# Editing a minibinder against a cupin domain protein

The target was an (S)-ureidoglycine aminohydrolase cupin domain-containing protein, possibly one domain of it: MSDFITVLRDTCPVPVLDATKWKRIDGDPHTVNLNAYASADGSKLMGTWICTPGKWEVNYERWEFCHFLDGYCIITPEGEQPVHLRAGDVFVIEPGLRGTWEVVETVRKYFVFA

The starting binder had 66 residues: MIVLRYKGLIIKIDSEELEPIFIFNDEGHLLQQGEADINRDDKTDEETIKLILKLIGVNYDEVIRQ

The binder's fourth strand paired with the target's backbone at Thr31, Asn33 and Asn35, while its helix covered target His30, Val32 and Leu34. A proline-rich target loop around Pro13 lay at one end of the site, with target Lys21, Arg24 and Asp28 toward the other. All structures and binding outcomes here were predicted computationally, not measured.

## Step 1: Glu35 to Lys, Lys43 to Asp

With these two edits in place, predicted binding fell. Binder Glu35 had paired with target Asn33, and binder Lys43 had made a salt bridge to target Asp28. The variant could not be placed reliably, so repulsion from Asp28 is only a possible cause.

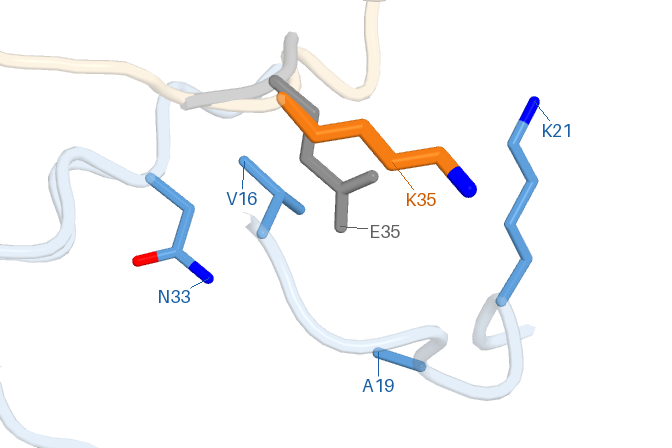
Glu35 to Lys near target Lys21 and Asn33, overlaid on the earlier pose, with the old side chain gray, the new orange and target residues blue. Throughout, dashed lines are the polar contacts of just the one model drawn; the description keeps to bonds found in a majority of the models.

## Step 2: Gln33 to Ile, Asp37 to Asn

This pair was predicted to make a worse binder. Ile33 kept a contact with target Pro13 but lost Val14 and the backbone pairing with Asn35. Binder Asn37 still hydrogen-bonded to target Arg24, without the salt bridge.

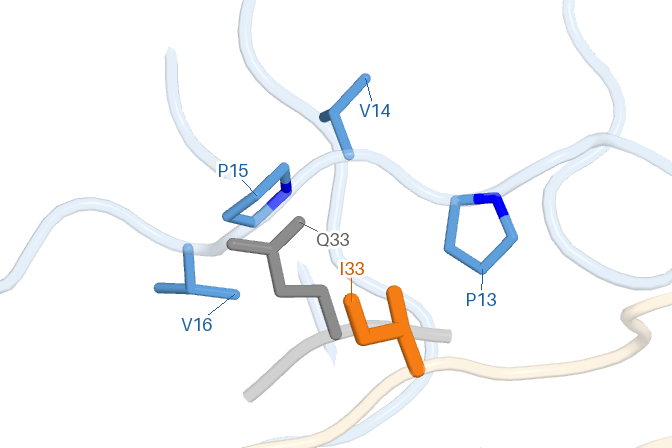
Gln33 to Ile beside target Pro13 through Val16.

## Step 3: Gln32 to Ser, Glu35 to Ser

The two serines left the modelled hold tighter than at the start, and both were kept. Binder Gln32 had only grazed the target, whereas Ser32 hydrogen-bonded to the backbone of target Asn35. Binder Ser35 preserved the strand pairing, and binder Ile23 settled against target Leu34.

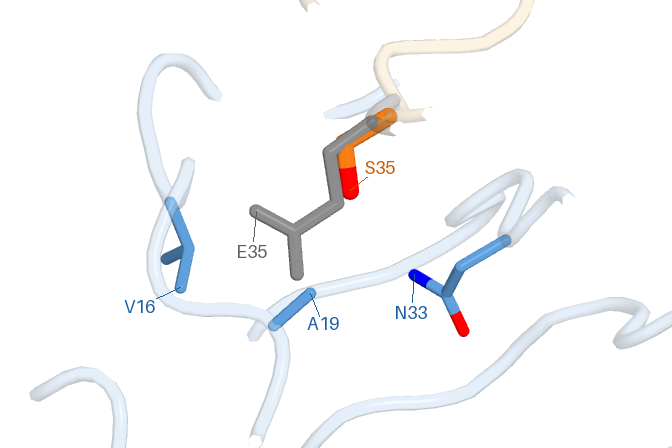
Glu35 to Ser near target Val16, Ala19 and Asn33.

## Step 4: Leu31 to Gln, Ile38 to His

The binder took both edits, and its predicted grip loosened greatly. Position 31 stayed peripheral, but His38 gave up the isoleucine's packing against target His30. The binder shifted and lost its salt bridges to target Lys21 and Arg24.

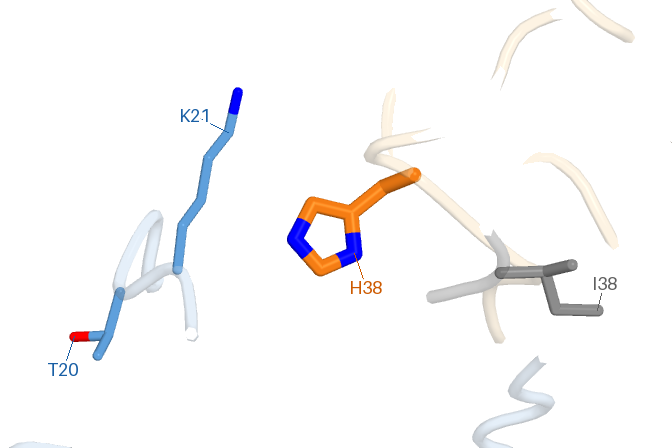
Ile38 to His near target Thr20 and Lys21, with the two binders superposed.

## Step 5: Ile21 to Leu, Ile23 to Val, Ile56 to Trp

This variant was expected to bind far less tightly than the best design so far. The three isoleucines had sat on or near the hydrophobic patch of target Val32 and Leu34. Tryptophan may have been too bulky there, but no dependable complex emerged to show it.

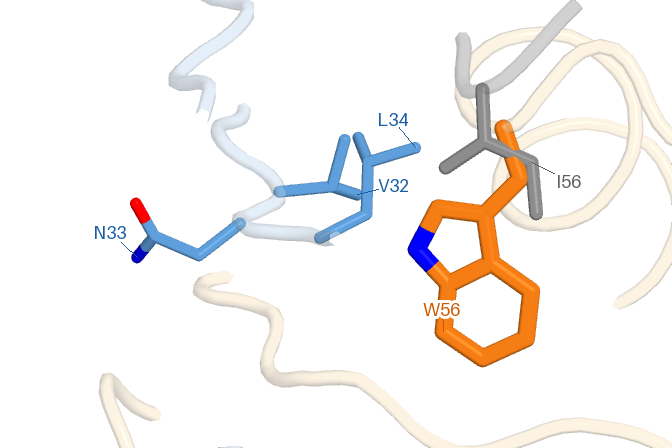
Ile56 to Trp beside target Val32, Asn33 and Leu34.

## Step 6: His29 to Glu, Ala36 to Val

With these edits, computed binding dropped sharply. Binder Glu29 found no lasting partner, while Val36 packed against target Val32. The salt bridge to target Lys21 and binder Ile23's contact with target Leu34 both disappeared, perhaps outweighing the new packing.

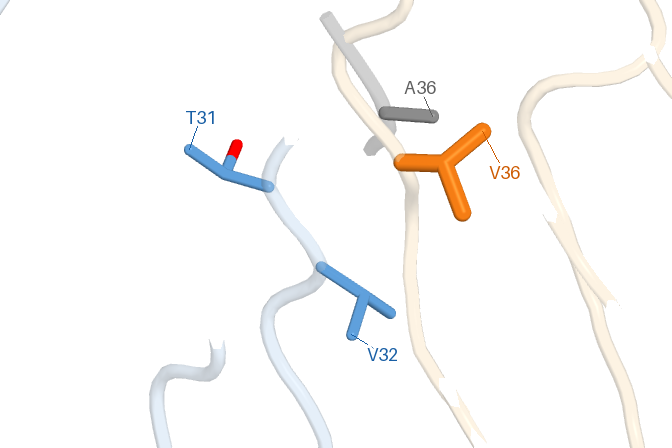
Ala36 to Val beside target Thr31 and Val32.

## Step 7: Gly34 to Glu, Asp37 to His

The prediction for this pair was a much worse binder, with no clear docking position. Binder Gly34 had lain close to the target strand, where glutamate may not fit. Histidine would also be a poor substitute in binder Asp37's salt bridge to target Arg24.

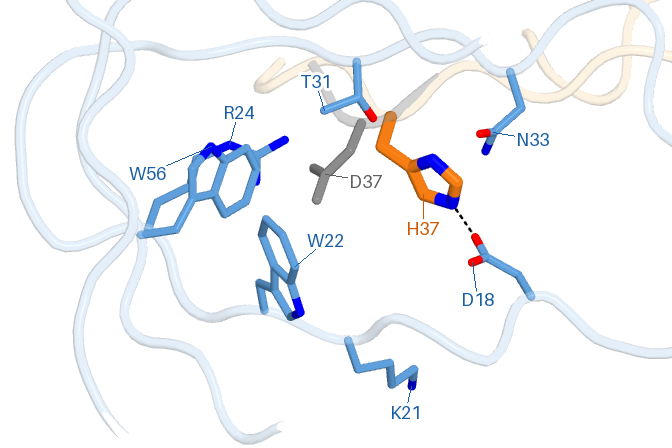
Asp37 to His among target Lys21, Arg24, Thr31 and Trp56.

## Step 8: Ile38 to Pro, Leu51 to Phe

These edits left the predicted hold far looser than that of the best design so far. Both original side chains had rested against target His30. The variant's placement was uncertain, but proline may have distorted the binder loop, or phenylalanine crowded the histidine.

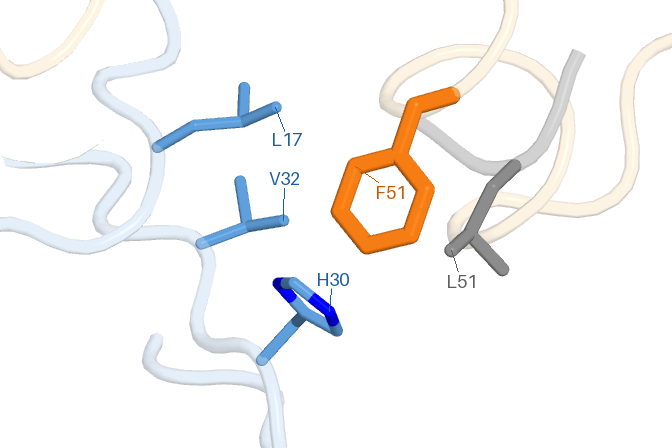
Leu51 to Phe near target His30 and Val32.

## Step 9: Gln33 to Trp, Ser35 to Glu

Once the binder carried these edits, its modelled grip tightened, and both went forward. Binder Gln33 had packed only against target Pro15. The broad tryptophan ring spread across target Pro13 through Val16 and Asn35 through Ala38, and the residue hydrogen-bonded to the Val16 backbone.

Filling this space between loop and strand plausibly drove the gain. However, the restored binder Glu35 also added a hydrogen bond to target Asn33, so the credit cannot be assigned.

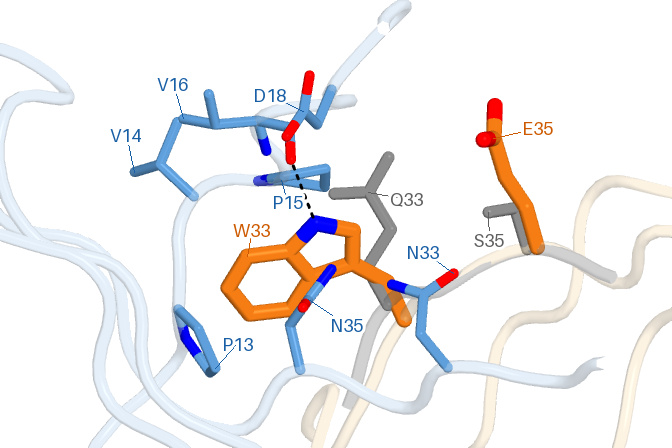
Gln33 to Trp and Ser35 to Glu beside target Pro13 through Val16, Asn33 and Asn35.

## Step 10: Asp37 to Asn, Gln66 to Asp

This variant was expected to bind less tightly than the best design so far. Binder Asn37 traded the salt bridge with target Arg24 for a neutral hydrogen bond, and binder Glu19 lost its bridge to target Lys21. Position 66 had no persistent target contact in either form.

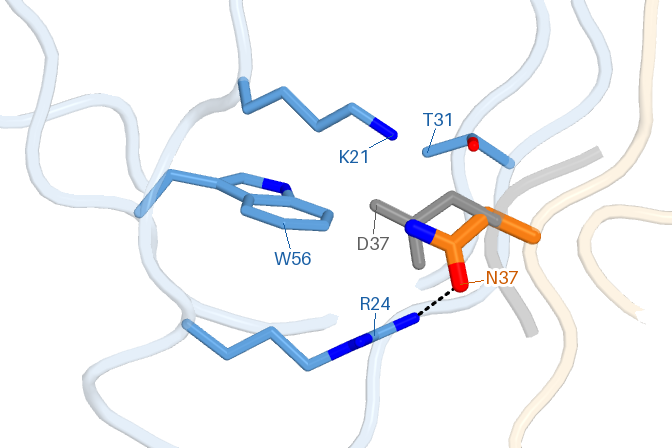
Asp37 to Asn near target Lys21, Arg24 and Thr31.

## Step 11: Glu19 to Asp, Trp33 to His

With both in place, predicted binding fell steeply. The shorter Asp19 no longer reached target Lys21. His33 kept the strand pairing and hydrogen-bonded to target Thr11, but its smaller ring covered only Pro13 and Asn35.

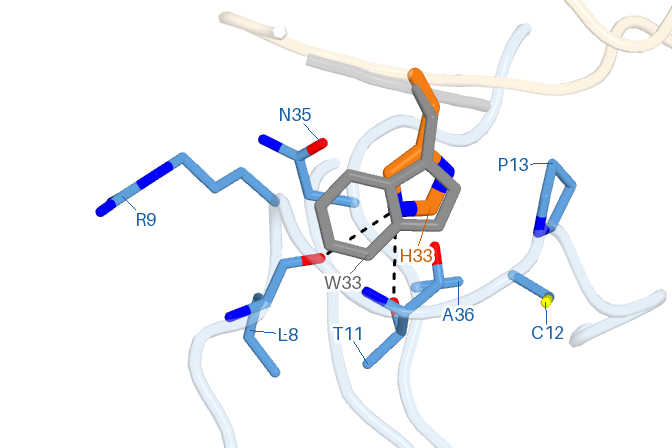
Trp33 to His near target Thr11, Pro13 and Asn35, with the two binders superposed.

## Step 12: Pro20 to Thr, Ser32 to Gln, Asp37 to Asn

These three edits gave a better predicted binder and were all kept. The restored binder Gln32 now packed against target Leu34 and Ala36, and binder Asn39 regained a backbone hydrogen bond to target His30. Position 20 stayed off the interface, so any effect there was presumably indirect.

Binder Asn37 again hydrogen-bonded to target Arg24. Having also appeared in two losing variants, it may have been tolerated rather than helpful.

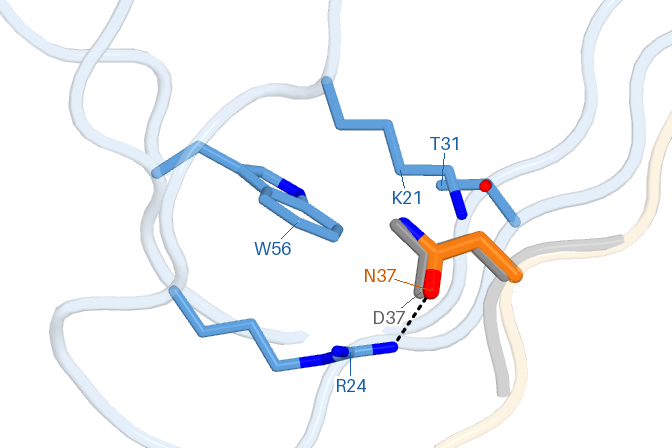
Asp37 to Asn among target Lys21, Arg24, Thr31 and Trp56.

## Step 13: Gly34 to Ala, Glu35 to Arg

This pair left the computed hold much looser. Ala34 packed against target Leu34, but the binder shifted and its Ile21 and Ile23 lost that same leucine, as though the added methyl were a wedge. Binder Arg35 kept the backbone pairing with target Asn33 but lost the extra hydrogen bond.

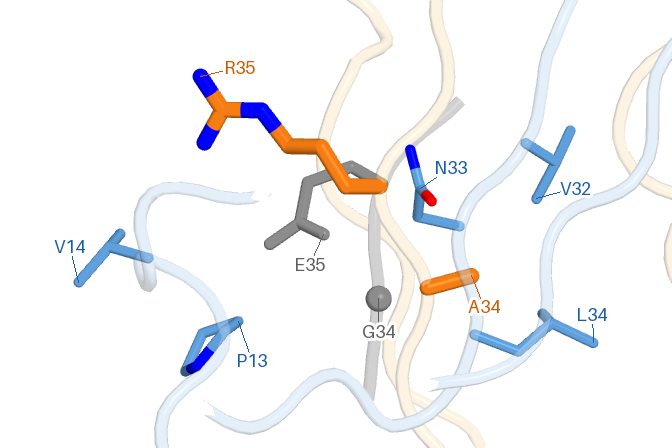
Gly34 to Ala and Glu35 to Arg near target Val32 through Leu34, with the two binders superposed.

## Step 14: Trp33 to Gln, Glu35 to Asn, Lys43 to Tyr

Altered at these three positions, the binder had a far weaker predicted grip. Gln33 and Asn35 still paired with the target strand, but the tryptophan's broad packing was gone. New contacts between binder Tyr43 and target His30 apparently could not compensate.

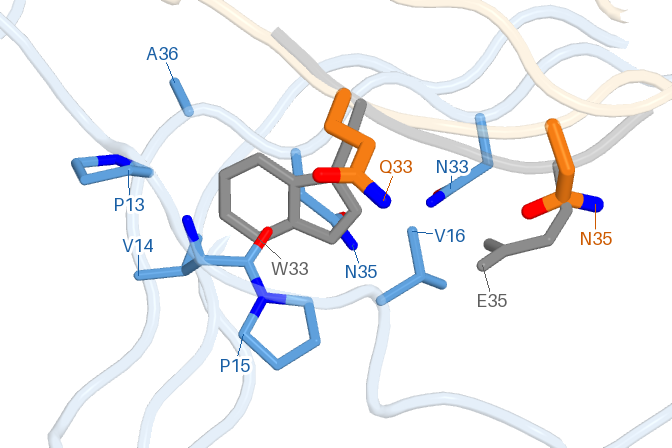
Trp33 to Gln and Glu35 to Asn beside target Pro13 through Val16, Asn33 and Asn35.

## Step 15: Ala36 to Val, Ile56 to Thr

This variant was expected to bind less tightly than the best design so far. Val36 again met target Val32, while binder Asn37 lost its hydrogen bonds to target Arg24. Binder Thr56 still touched target Val32 and Leu34, though a smaller, polar side chain probably suited them less well.

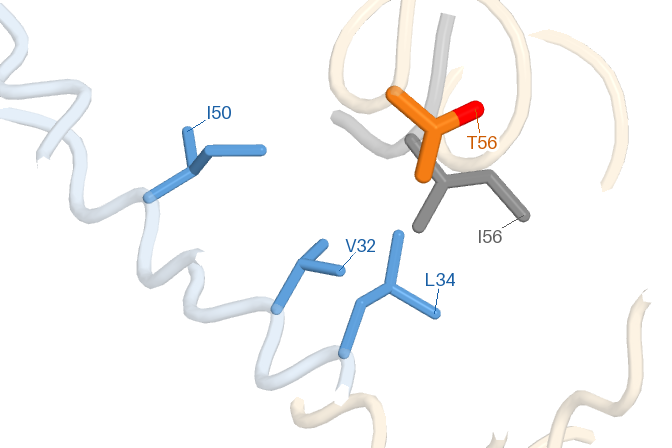
Ile56 to Thr near target Val32, Leu34 and Ile50.

## Step 16: Gly34 to Thr, Ala36 to Arg, Asn39 to Leu

With all three in place, predicted binding fell heavily, and no reliable arrangement was found. The small residues at 34 and 36 had skimmed the target strand, so larger ones may have obstructed pairing. Leucine also lacks the amide with which binder Asn39 had hydrogen-bonded to target Asp28.

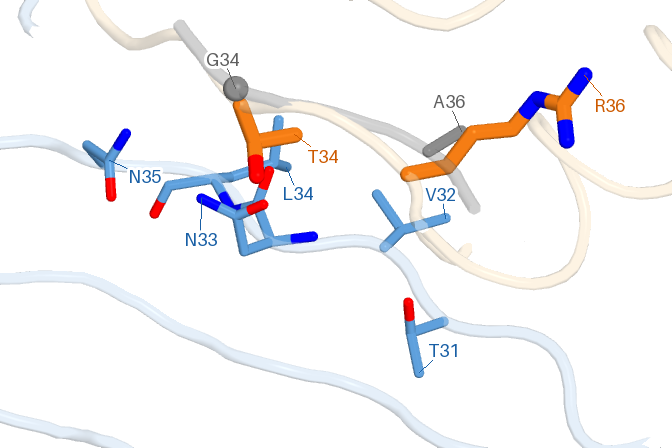
Gly34 to Thr and Ala36 to Arg along target Thr31 through Asn35, overlaid on the earlier pose.

## Step 17: Gly34 to Ala, Leu55 to Phe

This pair was predicted to make a far worse binder. Phe55 added target Thr31 and Thr52 to the leucine's contacts with Val32 and Ile50. Yet binder Ile21 and Ile23 left target Leu34, and binder Leu30 left target Pro15. The same losses occurred in step 13, which casts suspicion on the shared Ala34.

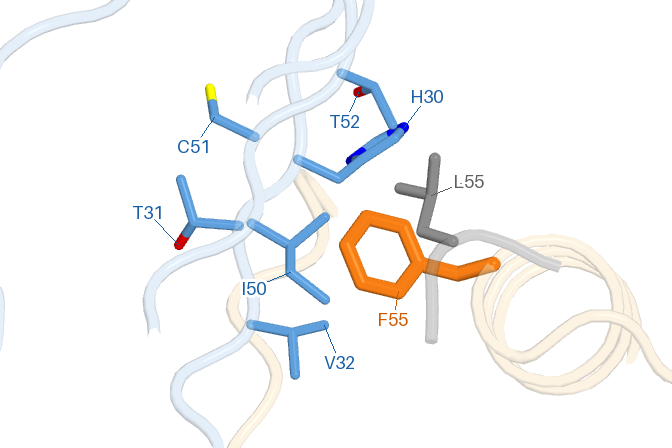
Leu55 to Phe among target Thr31, Val32, Ile50 and Thr52.

## Step 18: Ile38 to Gln, Leu55 to His

These edits left the modelled hold far looser. Gln38 lost the packing against target His30, and binder Asn37 let go of target Arg24. Binder His55 reached further and hydrogen-bonded to target Thr48, but placing a polar ring on a hydrophobic patch may have been costly.

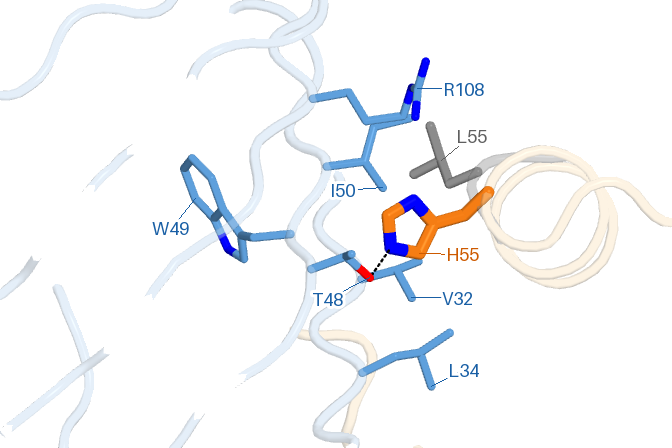
Leu55 to His near target Val32, Leu34, Thr48 and Ile50, with the two binders superposed.

## The final design and what the target favors

The best design came from step 12: MIVLRYKGLIIKIDSEELETIFIFNDEGHLLQWGEANINRDDKTDEETIKLILKLIGVNYDEVIRQ

It was predicted to bind far better than the start, with a confidently modelled interface. Its net edits were Pro20 to Thr, Gln33 to Trp and Asp37 to Asn.

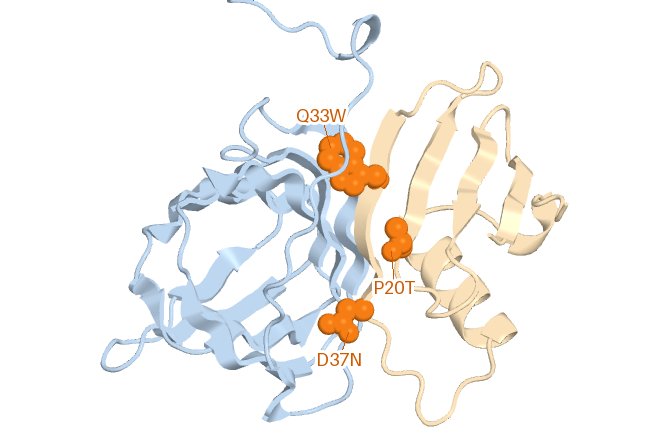
The final complex, with the target pale blue, the binder pale orange and side chains that differ from the start as orange spheres.

The predictions favored a binder strand whose positions 33, 35 and 37 paired with target Asn35, Asn33 and Thr31, with a large aromatic, Trp33, against the proline-rich loop. They favored aliphatic side chains at binder 21, 23, 55 and 56 over target Val32, Leu34 and Ile50, and at binder 38 and 51 against target His30. At the polar rim, binder Glu19 met target Lys21, binder Asn39 met target Asp28, and either Asp or Asn at 37 engaged target Arg24.

The predictions disfavored variants that enlarged binder Gly34 or Ala36, shrank Trp33, put a positive charge at 35, or brought bulky or polar residues into the aliphatic contacts. Because the edits always came in groups, each of these preferences remains an inference.